# Nanobody mutations at the interface with a Bacillota nucleotidyltransferase domain

The target, a nucleotidyltransferase domain from Bacillota, has the sequence: MPDRIHNIIYQFSQQLKDIMESKLTKVIVYGSYARGDYNSSSDVDVMILVKMSDNEIKKIENQVYDLAFDIEMDTGVDISPIIKNEEQYEYWLDTLPFYKNIHEEGVIVNG

The starting binder, a nanobody (VHH), has the sequence: EVQLVESGGGVVQPGGSLRLSCAASGFTFRRVIMYWYRQAAGIERELIASISPGGNTYYADSVKGRFTISRDNSENTMYLQMNSLRAEDTGLYYCVKKPPVGVGPPPGEPRRHWGQGTLVTVSS

This is the structural model for those sequences.
């Protein structure tokens, strides 16, 4: 993962803490940027793990998506965030290939 | 099935105005970032405006102050109001979407969907 991308996602994670405070537990880059096989049209796939229920996530998710949009427009970096409850992610981690792949290849940027 | 249908293109004199529309179907429009791109002959596609689900907007420097992007979530439609048109605005204008926020694209599908485009010609 290029240093520029890592720094942008780290700054994203710091701004996420302003929204979520202690409920933000991890920010993980996965996909092509984590593997190193990205190209010029690749987006940066980001898993955001939180100590929040689905209802709590719905209350703040638009703030997260607007933040990612603003960063995309400022930097040209296309961020694709997903917000998941940490306990649910850990429960399915060894079962669902999607979560297993994130765990194995993901780059933790915060947490 | 995702469909993006642009309309409102045409021939206009310099200094004139056009309003482009993008009618969308097959997805939850209100959860999607929408974009207008343009392509002049012989050059790469250029992002000219975008709008978030919450209504935040972006404009390329070449169109700031002249173009206005908007969306009507009740009609599943995005608009581009183009004022003070110049010859260099001539091109094929595309409506583009990302996947809905909070989900990844299904395997084997493109991350972005493109409309067919509507032609804008600015000539005297």
């Amino acid at each position: 993962m290029p240093d520029r991308i890592h720094n942008i996602i780290y700054q994203f994670s710091q701004q996420l803490k302003d929204i979520m405070e202690s409920k933000l537990t991890k920010v993980i880059v996965y996909g092509s940027y984590a593997r190193g096989d990205y190209n010029s049209s690749s987006d940066v796939d980001v898993m955001i793990l939180v100590k929040m229920s689905d209802n709590e996530i719905k209350k703040i998710e638009n703030q997260v998506y607007d933040l990612a949009f603003d960063i995309e427009m400022d930097t040209g970096v296309d961020i694709s965030p997903i917000i998941k409850n940490e306990e649910q992610y850990e429960y399915w981690l060894d079962t669902l290939p999607f979560y297993k792949n994130i765990h194995e290849e993901g780059v933790i940027v915060n947490g | 099935e995702v469909q993006l249908v642009e309309s409102g293109g045409g021939v206009v004199q310099p200094g004139g105005s056009l309003r482009l529309s993008c009618a969308a179907s097959g997805f939850t429009f209100r959860r999607v970032i929408m974009y207008w791109y343009r392509q002049a002959a012989g050059i790469e596609r250029e992002l000219i405006a975008s709008i978030s689900p919450g209504g935040n907007t972006y404009y390329a420097d070449s169109v700031k102050g002249r173009f206005t992007i908007s969306r009507d979530n009740s009609e599943n439609t995005m608009y581009l109001q183009m004022n003070s048109l110049r010859a260099e605005d001539t091109g094929l204008y595309y409506c583009v979407k990302k996947p809905p926020v909070g989900v990844g694209p299904p395997p084997g599908e493109p991350r972005r969907h493109w409309g067919q485009g509507t032609l804008v010609t600015v000539s005297s």

The site combines an exposed hydrophobic patch with several acidic residues. A target helix presents Y65, F69 and M73 alongside D66 and E72, and loops supply D43 and D78. In the starting design, binder I33, S50, S52 and N56 gather around target F69, while binder Y58 rests on M73 and V101 on Y65. Binder Y35 and S52 hydrogen-bond to E72 and D66, respectively. From CDR3, K98 and R112 form salt bridges with target E72 and D78, and R111 pairs with target D43.

All structures and binding outcomes here are computed predictions, with no experimental measurements behind them. Residues are numbered sequentially along each chain, not by an antibody scheme. Each mutant is compared with the template, meaning the best design at that point.

## CDR contacts along the target helix

Introducing V to L at position 101 leaves the binder's predicted affinity about the same. This CDR3 residue lies against target Y65 with either side chain, so the spot appears to tolerate a slightly larger aliphatic group. A backbone hydrogen bond forms between binder G102 and target P81 without a clear benefit, and the starting design remains the template.

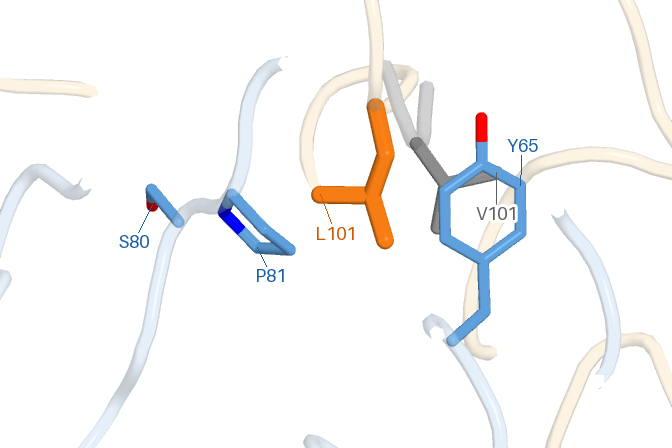
V to L at position 101 near target Y65, S80 and P81, with the old side chain in gray, the new one in orange and target residues in blue. Here and below, any dashes link polar atoms that lie close in one sampled model; the text goes by what most predictions agree on, which may be fewer bonds.

It seems that N to R at position 56, when placed in the template, is favorable to predicted binding. In CDR2, N56 contacts only target F69. R56 retains that contact and extends to target D66 and D70, forming salt bridges with them. A long side chain with a positive tip plausibly suits an aromatic ring flanked by carboxylates. This mutant becomes the template.

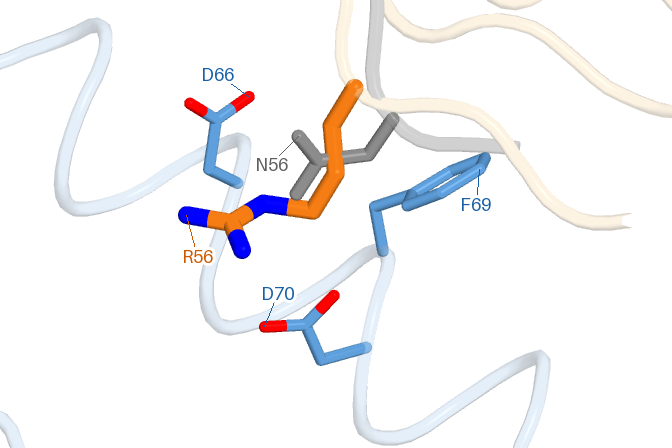
N to R at position 56, with target D66, F69 and D70.

In this binder, which now carries R56, V to L at position 101 does not appreciably alter modelled binding. L101 again takes over the contact with target Y65 and finds no new partner. The template keeps V101.

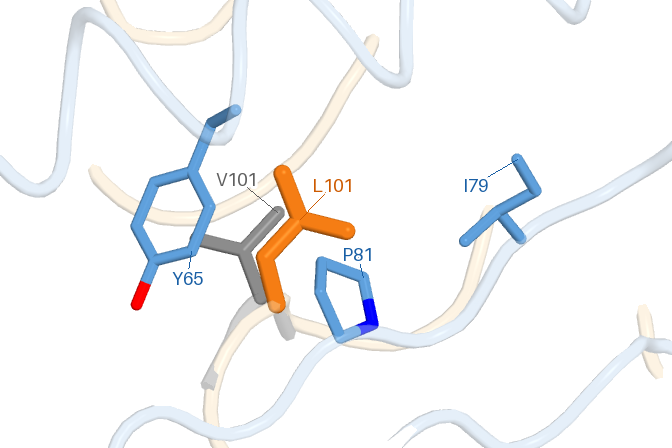
V to L at position 101, with target Y65, I79 and P81.

The model output for R to T at position 31 is impaired binding. R31 in CDR1 only grazes target E61 and Y65, and T31 has no lasting contact. Binder K98 also stops resting against target D78. Losing a positive charge near an acidic surface may matter, although such faint contacts explain the result only in part. R31 stays.

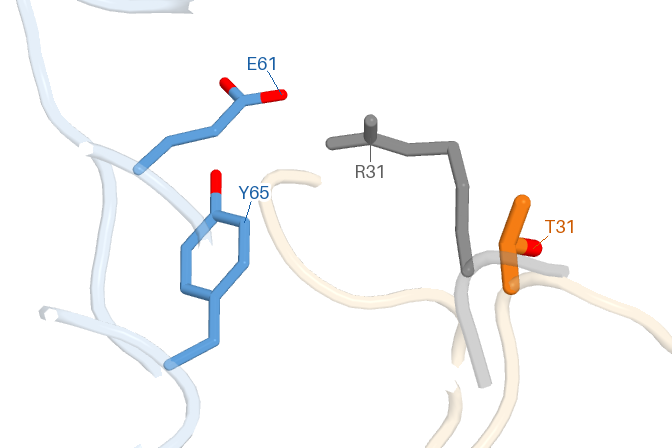
R to T at position 31, with target E61 and Y65.

R to M at position 56 is predicted to weaken binding. M56 still lies against target D66 and F69, but it loses touch with D70 and cannot form salt bridges. Since M is also long and flexible, the comparison suggests that charge accounts for much of the value of R56, which is retained.

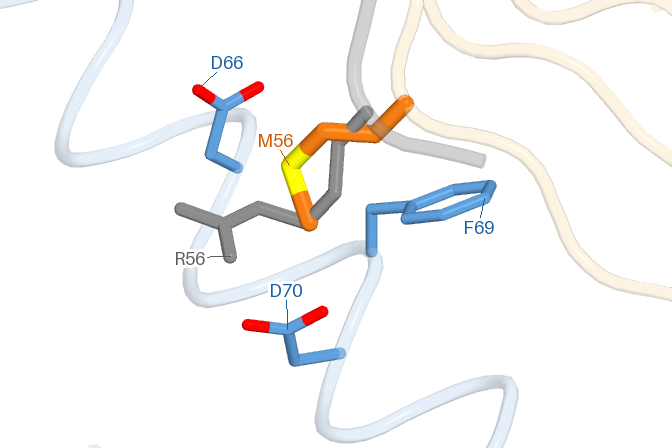
R to M at position 56, with target D66, F69 and D70.

## CDR3 at the target strand and nearby acidic residues

Against the template, R to N at position 112 likely loses by a wide margin in predicted binding. R112 forms salt bridges with target E72 and D78, which a short, neutral side chain cannot reproduce. That loss is the probable cause, but the mutant cannot be placed reliably on the target, so its contacts are unknown. The template is unchanged.

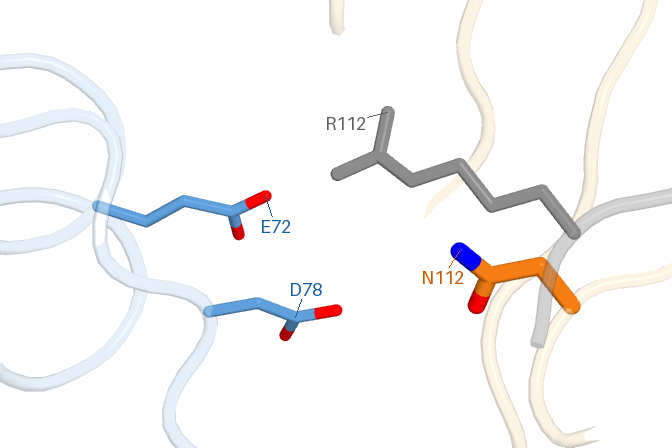
R to N at position 112, with target E72 and D78.

Introducing K to R at position 98 increases the binder's computed affinity. Like K98, R98 pairs with target E72, leans on D78 and hydrogen-bonds to the backbone of I79. It gives up the salt bridge with D78 and adds a hydrogen bond to S80. Elsewhere, binder G102 gains a backbone hydrogen bond with target P81, while binder R111 no longer packs against D43. The broad guanidinium group may be better able to link the target's helix and strand. R98 is carried forward.

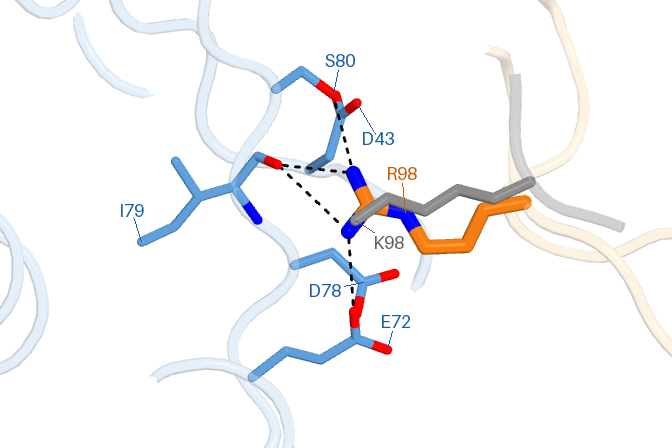
K to R at position 98, with target D43, E72, D78, I79 and S80.

It seems that G to P at position 104 is highly favorable to modelled binding. G104 scarcely reaches target I82 and F98, whereas the P104 ring sits against both. Binder R111 gains a salt bridge with target D78, while packing is lost between binder R98 and D78 and between binder P105 and target F98. Proline probably helps by covering hydrophobic surface and may also stiffen CDR3. This mutant is the new template.

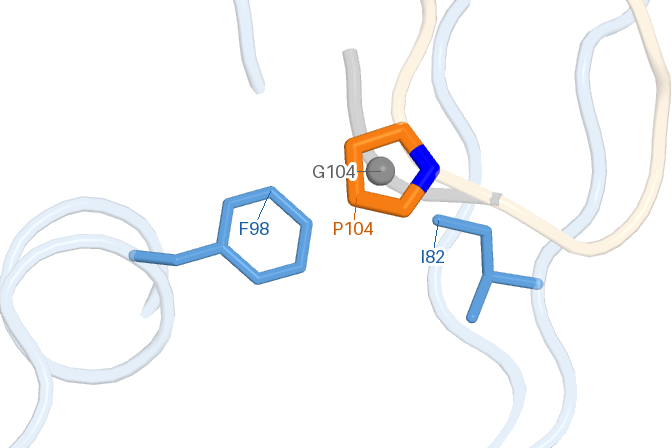
G to P at position 104, with target I82 and F98.

In this binder, R to T at position 111 reduces predicted binding. R111 contacts target S41 and pairs with D78, while T111 merely brushes S41. Binder R98 picks up packing and a salt bridge with D78, but this apparently does not make up for the missing charge beside the acidic loops. R111 is kept.

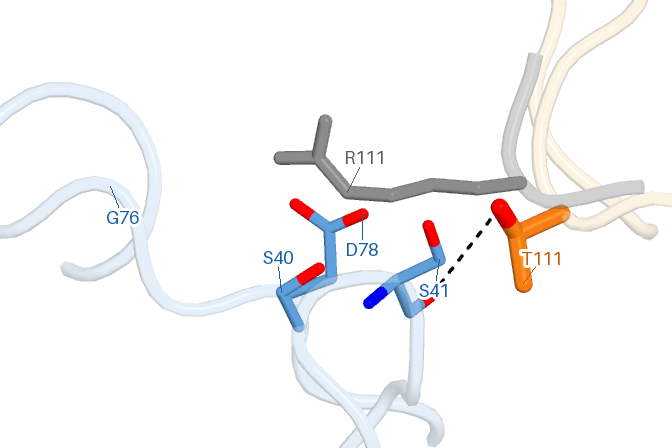
R to T at position 111, with target S40, S41, G76 and D78.

## The surface around target Y65 and F69

For S to T at position 50, the model indicates impaired binding. Either residue at this CDR2 position touches target F69 and M73, so the contacts do not explain the difference. The added methyl group may be awkward in a tight space. The template retains S50.

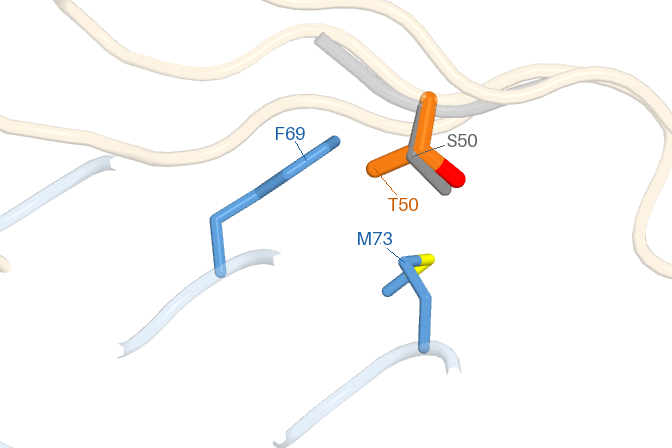
S to T at position 50, with target F69 and M73.

V to P at position 101 greatly weakens computed binding. In this template V101 touches target Y65 and P81, and P101 holds only Y65. Binder R111 moves from target S41 and D78 to D43 and D45, and binder R98 pairs with D43. Because L was tolerated here in earlier templates, the penalty may come from proline's constraint on the backbone. The mutation is not adopted.

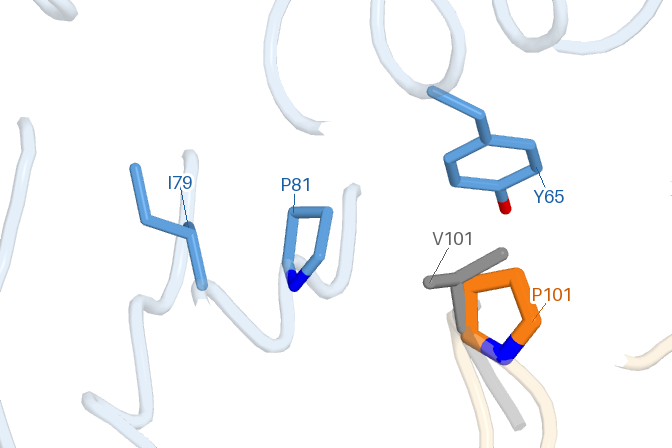
V to P at position 101, with target Y65, I79 and P81.

Against the template, S to W at position 52 is expected to lose heavily on binding. S52 in CDR2 hydrogen-bonds to target D66 while lying against F69. No dependable arrangement of the complex emerges with W52, possibly because an indole ring cannot fit so close to the helix. S52 stays.

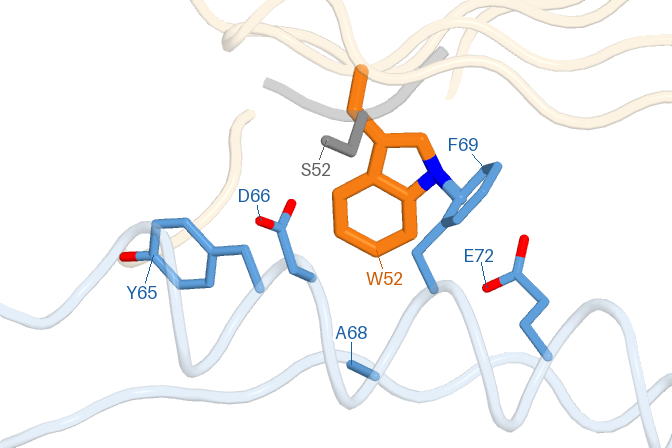
S to W at position 52, with target Y65, D66, A68, F69 and E72.

Introducing R to W at position 56 sharply decreases predicted affinity. W56 touches target D66, F69 and D70 just as R56 does, but lacks the template's salt bridge with D70. Binder V101 also leaves target P81, and new salt bridges from binder R98 to D43 and D78 do not rescue the mutant. As with M56, packing seems a poor substitute for charge, and R56 remains.

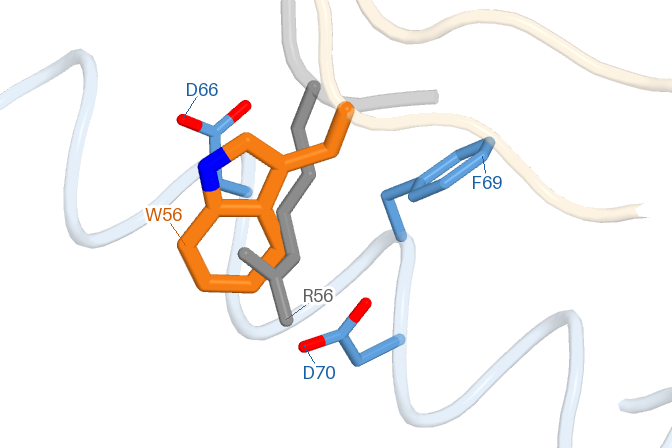
R to W at position 56, with target D66, F69 and D70.

It seems that R to E at position 56, when placed in the template, is very unfavorable to modelled binding. E56 still touches target D66 and F69, but it puts a negative charge close to D66 and D70. Repulsion in place of a salt bridge is the likely cause, and added packing of binder R98 against D78 does not offset it. The mutation is discarded.

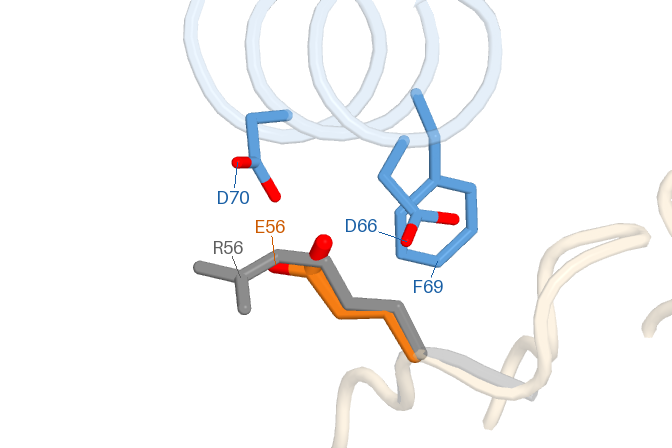
R to E at position 56, with target D66, F69 and D70.

In this binder, I to G at position 33 strongly reduces predicted binding. I33 in CDR1 rests on target F69, and G33 has no side chain to do so. CDR3 also shifts: R98 loses its hydrogen bond to target S80 and V101 leaves P81, although R98 now packs against E72 and R111 pairs with D43. I33 may therefore both cover F69 and help seat the binder, and it is retained.

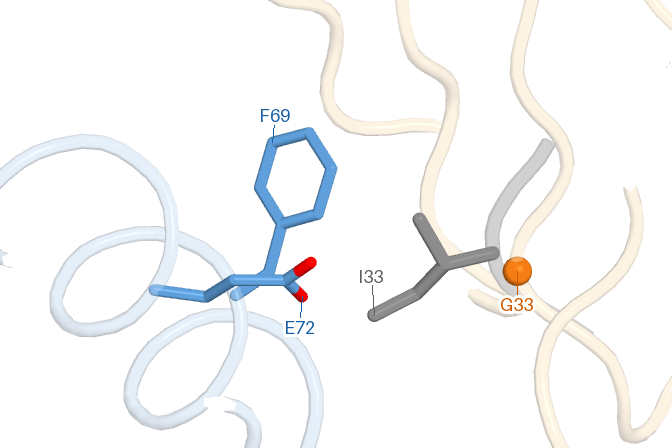
I to G at position 33, with target F69 and E72.

## Positions within the CDR2 and CDR3 loops

The model output for P to F at position 100 is severely impaired binding. P100 in CDR3 only skims target S80, and F100 finds no stable partner. Binder R98 gains a salt bridge with D43 and packing against D78. These contacts do not account for so large a drop, which may instead reflect a role for P100 in shaping the loop. P100 stays.

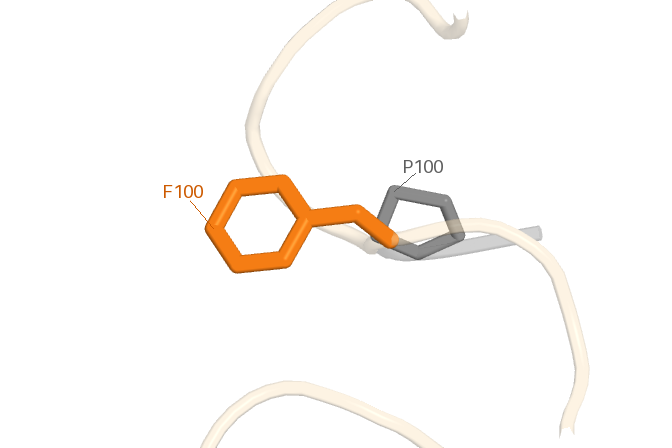
P to F at position 100, with no target residue close enough to be drawn.

S to L at position 52 greatly weakens predicted binding. L52 touches target D66 and F69 but loses the hydrogen bond to D66. Nearby, binder R56 stops packing against F69 and D70, and binder S50 leaves M73. New contacts from binder L47 to M73, R56 to the D66 backbone and R98 to D43 do not compensate. Together with W52, this points to a need for a small polar residue, and S52 is kept.

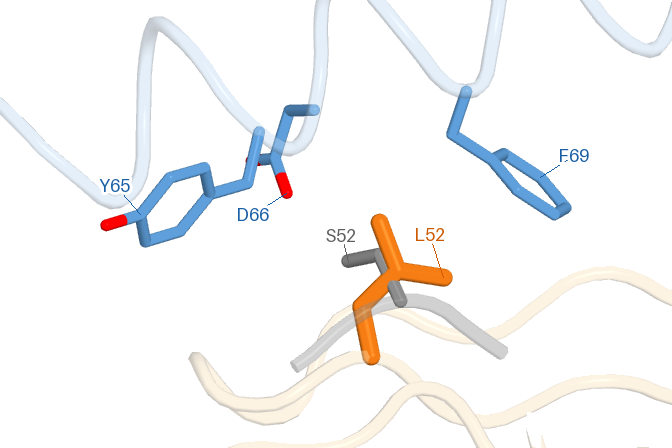
S to L at position 52, with target Y65, D66 and F69.

Against the template, I to S at position 51 likely loses by a large margin in computed binding. Both residues make only glancing contact with target F69, so direct interactions offer no explanation. Binder V101 loses target P81, while binder R98 gains packing against D78. I51 may support CDR2 from within the nanobody's core, a job poorly suited to a small polar residue. The template is unchanged.

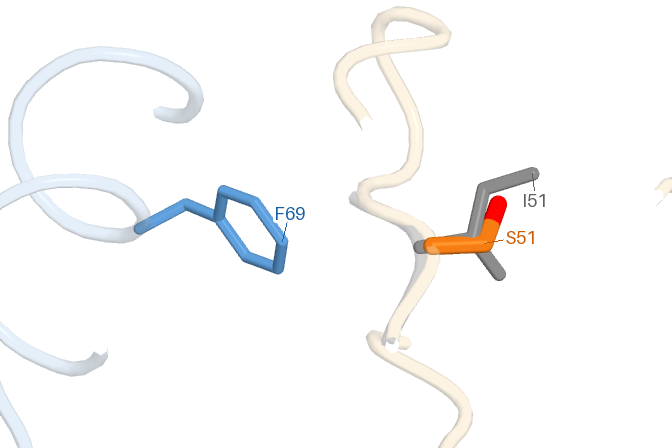
I to S at position 51, with target F69.

## The interface as a whole

The best design combines N to R at position 56, K to R at position 98 and G to P at position 104. It is predicted to bind far better than the starting design, and its interface is modelled with confidence.

Its sequence is: EVQLVESGGGVVQPGGSLRLSCAASGFTFRRVIMYWYRQAAGIERELIASISPGGRTYYADSVKGRFTISRDNSENTMYLQMNSLRAEDTGLYYCVKRPPVGVPPPPGEPRRHWGQGTLVTVSS

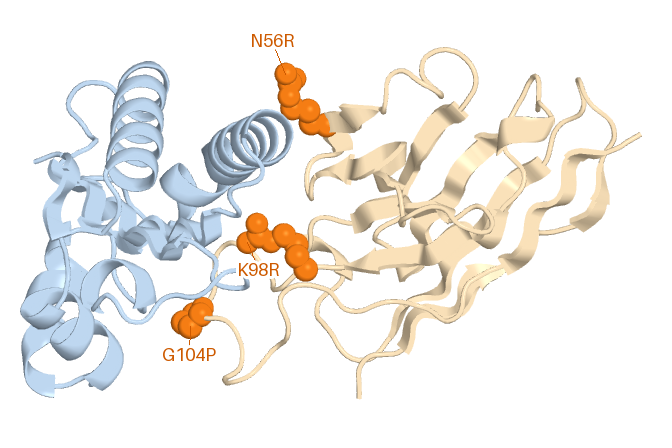
The whole final complex, with the target in pale blue, the binder in pale orange and the side chains that differ from the start as orange spheres.

The predictions favor a binder that surrounds target F69 closely and meets the nearby acidic residues with positive charge. At the helix, this means hydrophobic I33, small polar S50 and S52, and R56 reaching target D70. Binder Y35 and Y58 also contact the helix, although no mutant tests them. In CDR3, the predictions favor R at positions 98, 111 and 112, facing the region of target E72 and D78. They also favor an aliphatic residue such as V or L at position 101 against target Y65, and P at position 104 against target I82 and F98.

They disfavor neutral or acidic replacements for R56, neutral replacements for R31, R111 or R112, added bulk at positions 50 and 52, loss of the side chain at position 33, and P at position 101. Binder I51 and P100 are also best preserved, even though they hardly contact the target.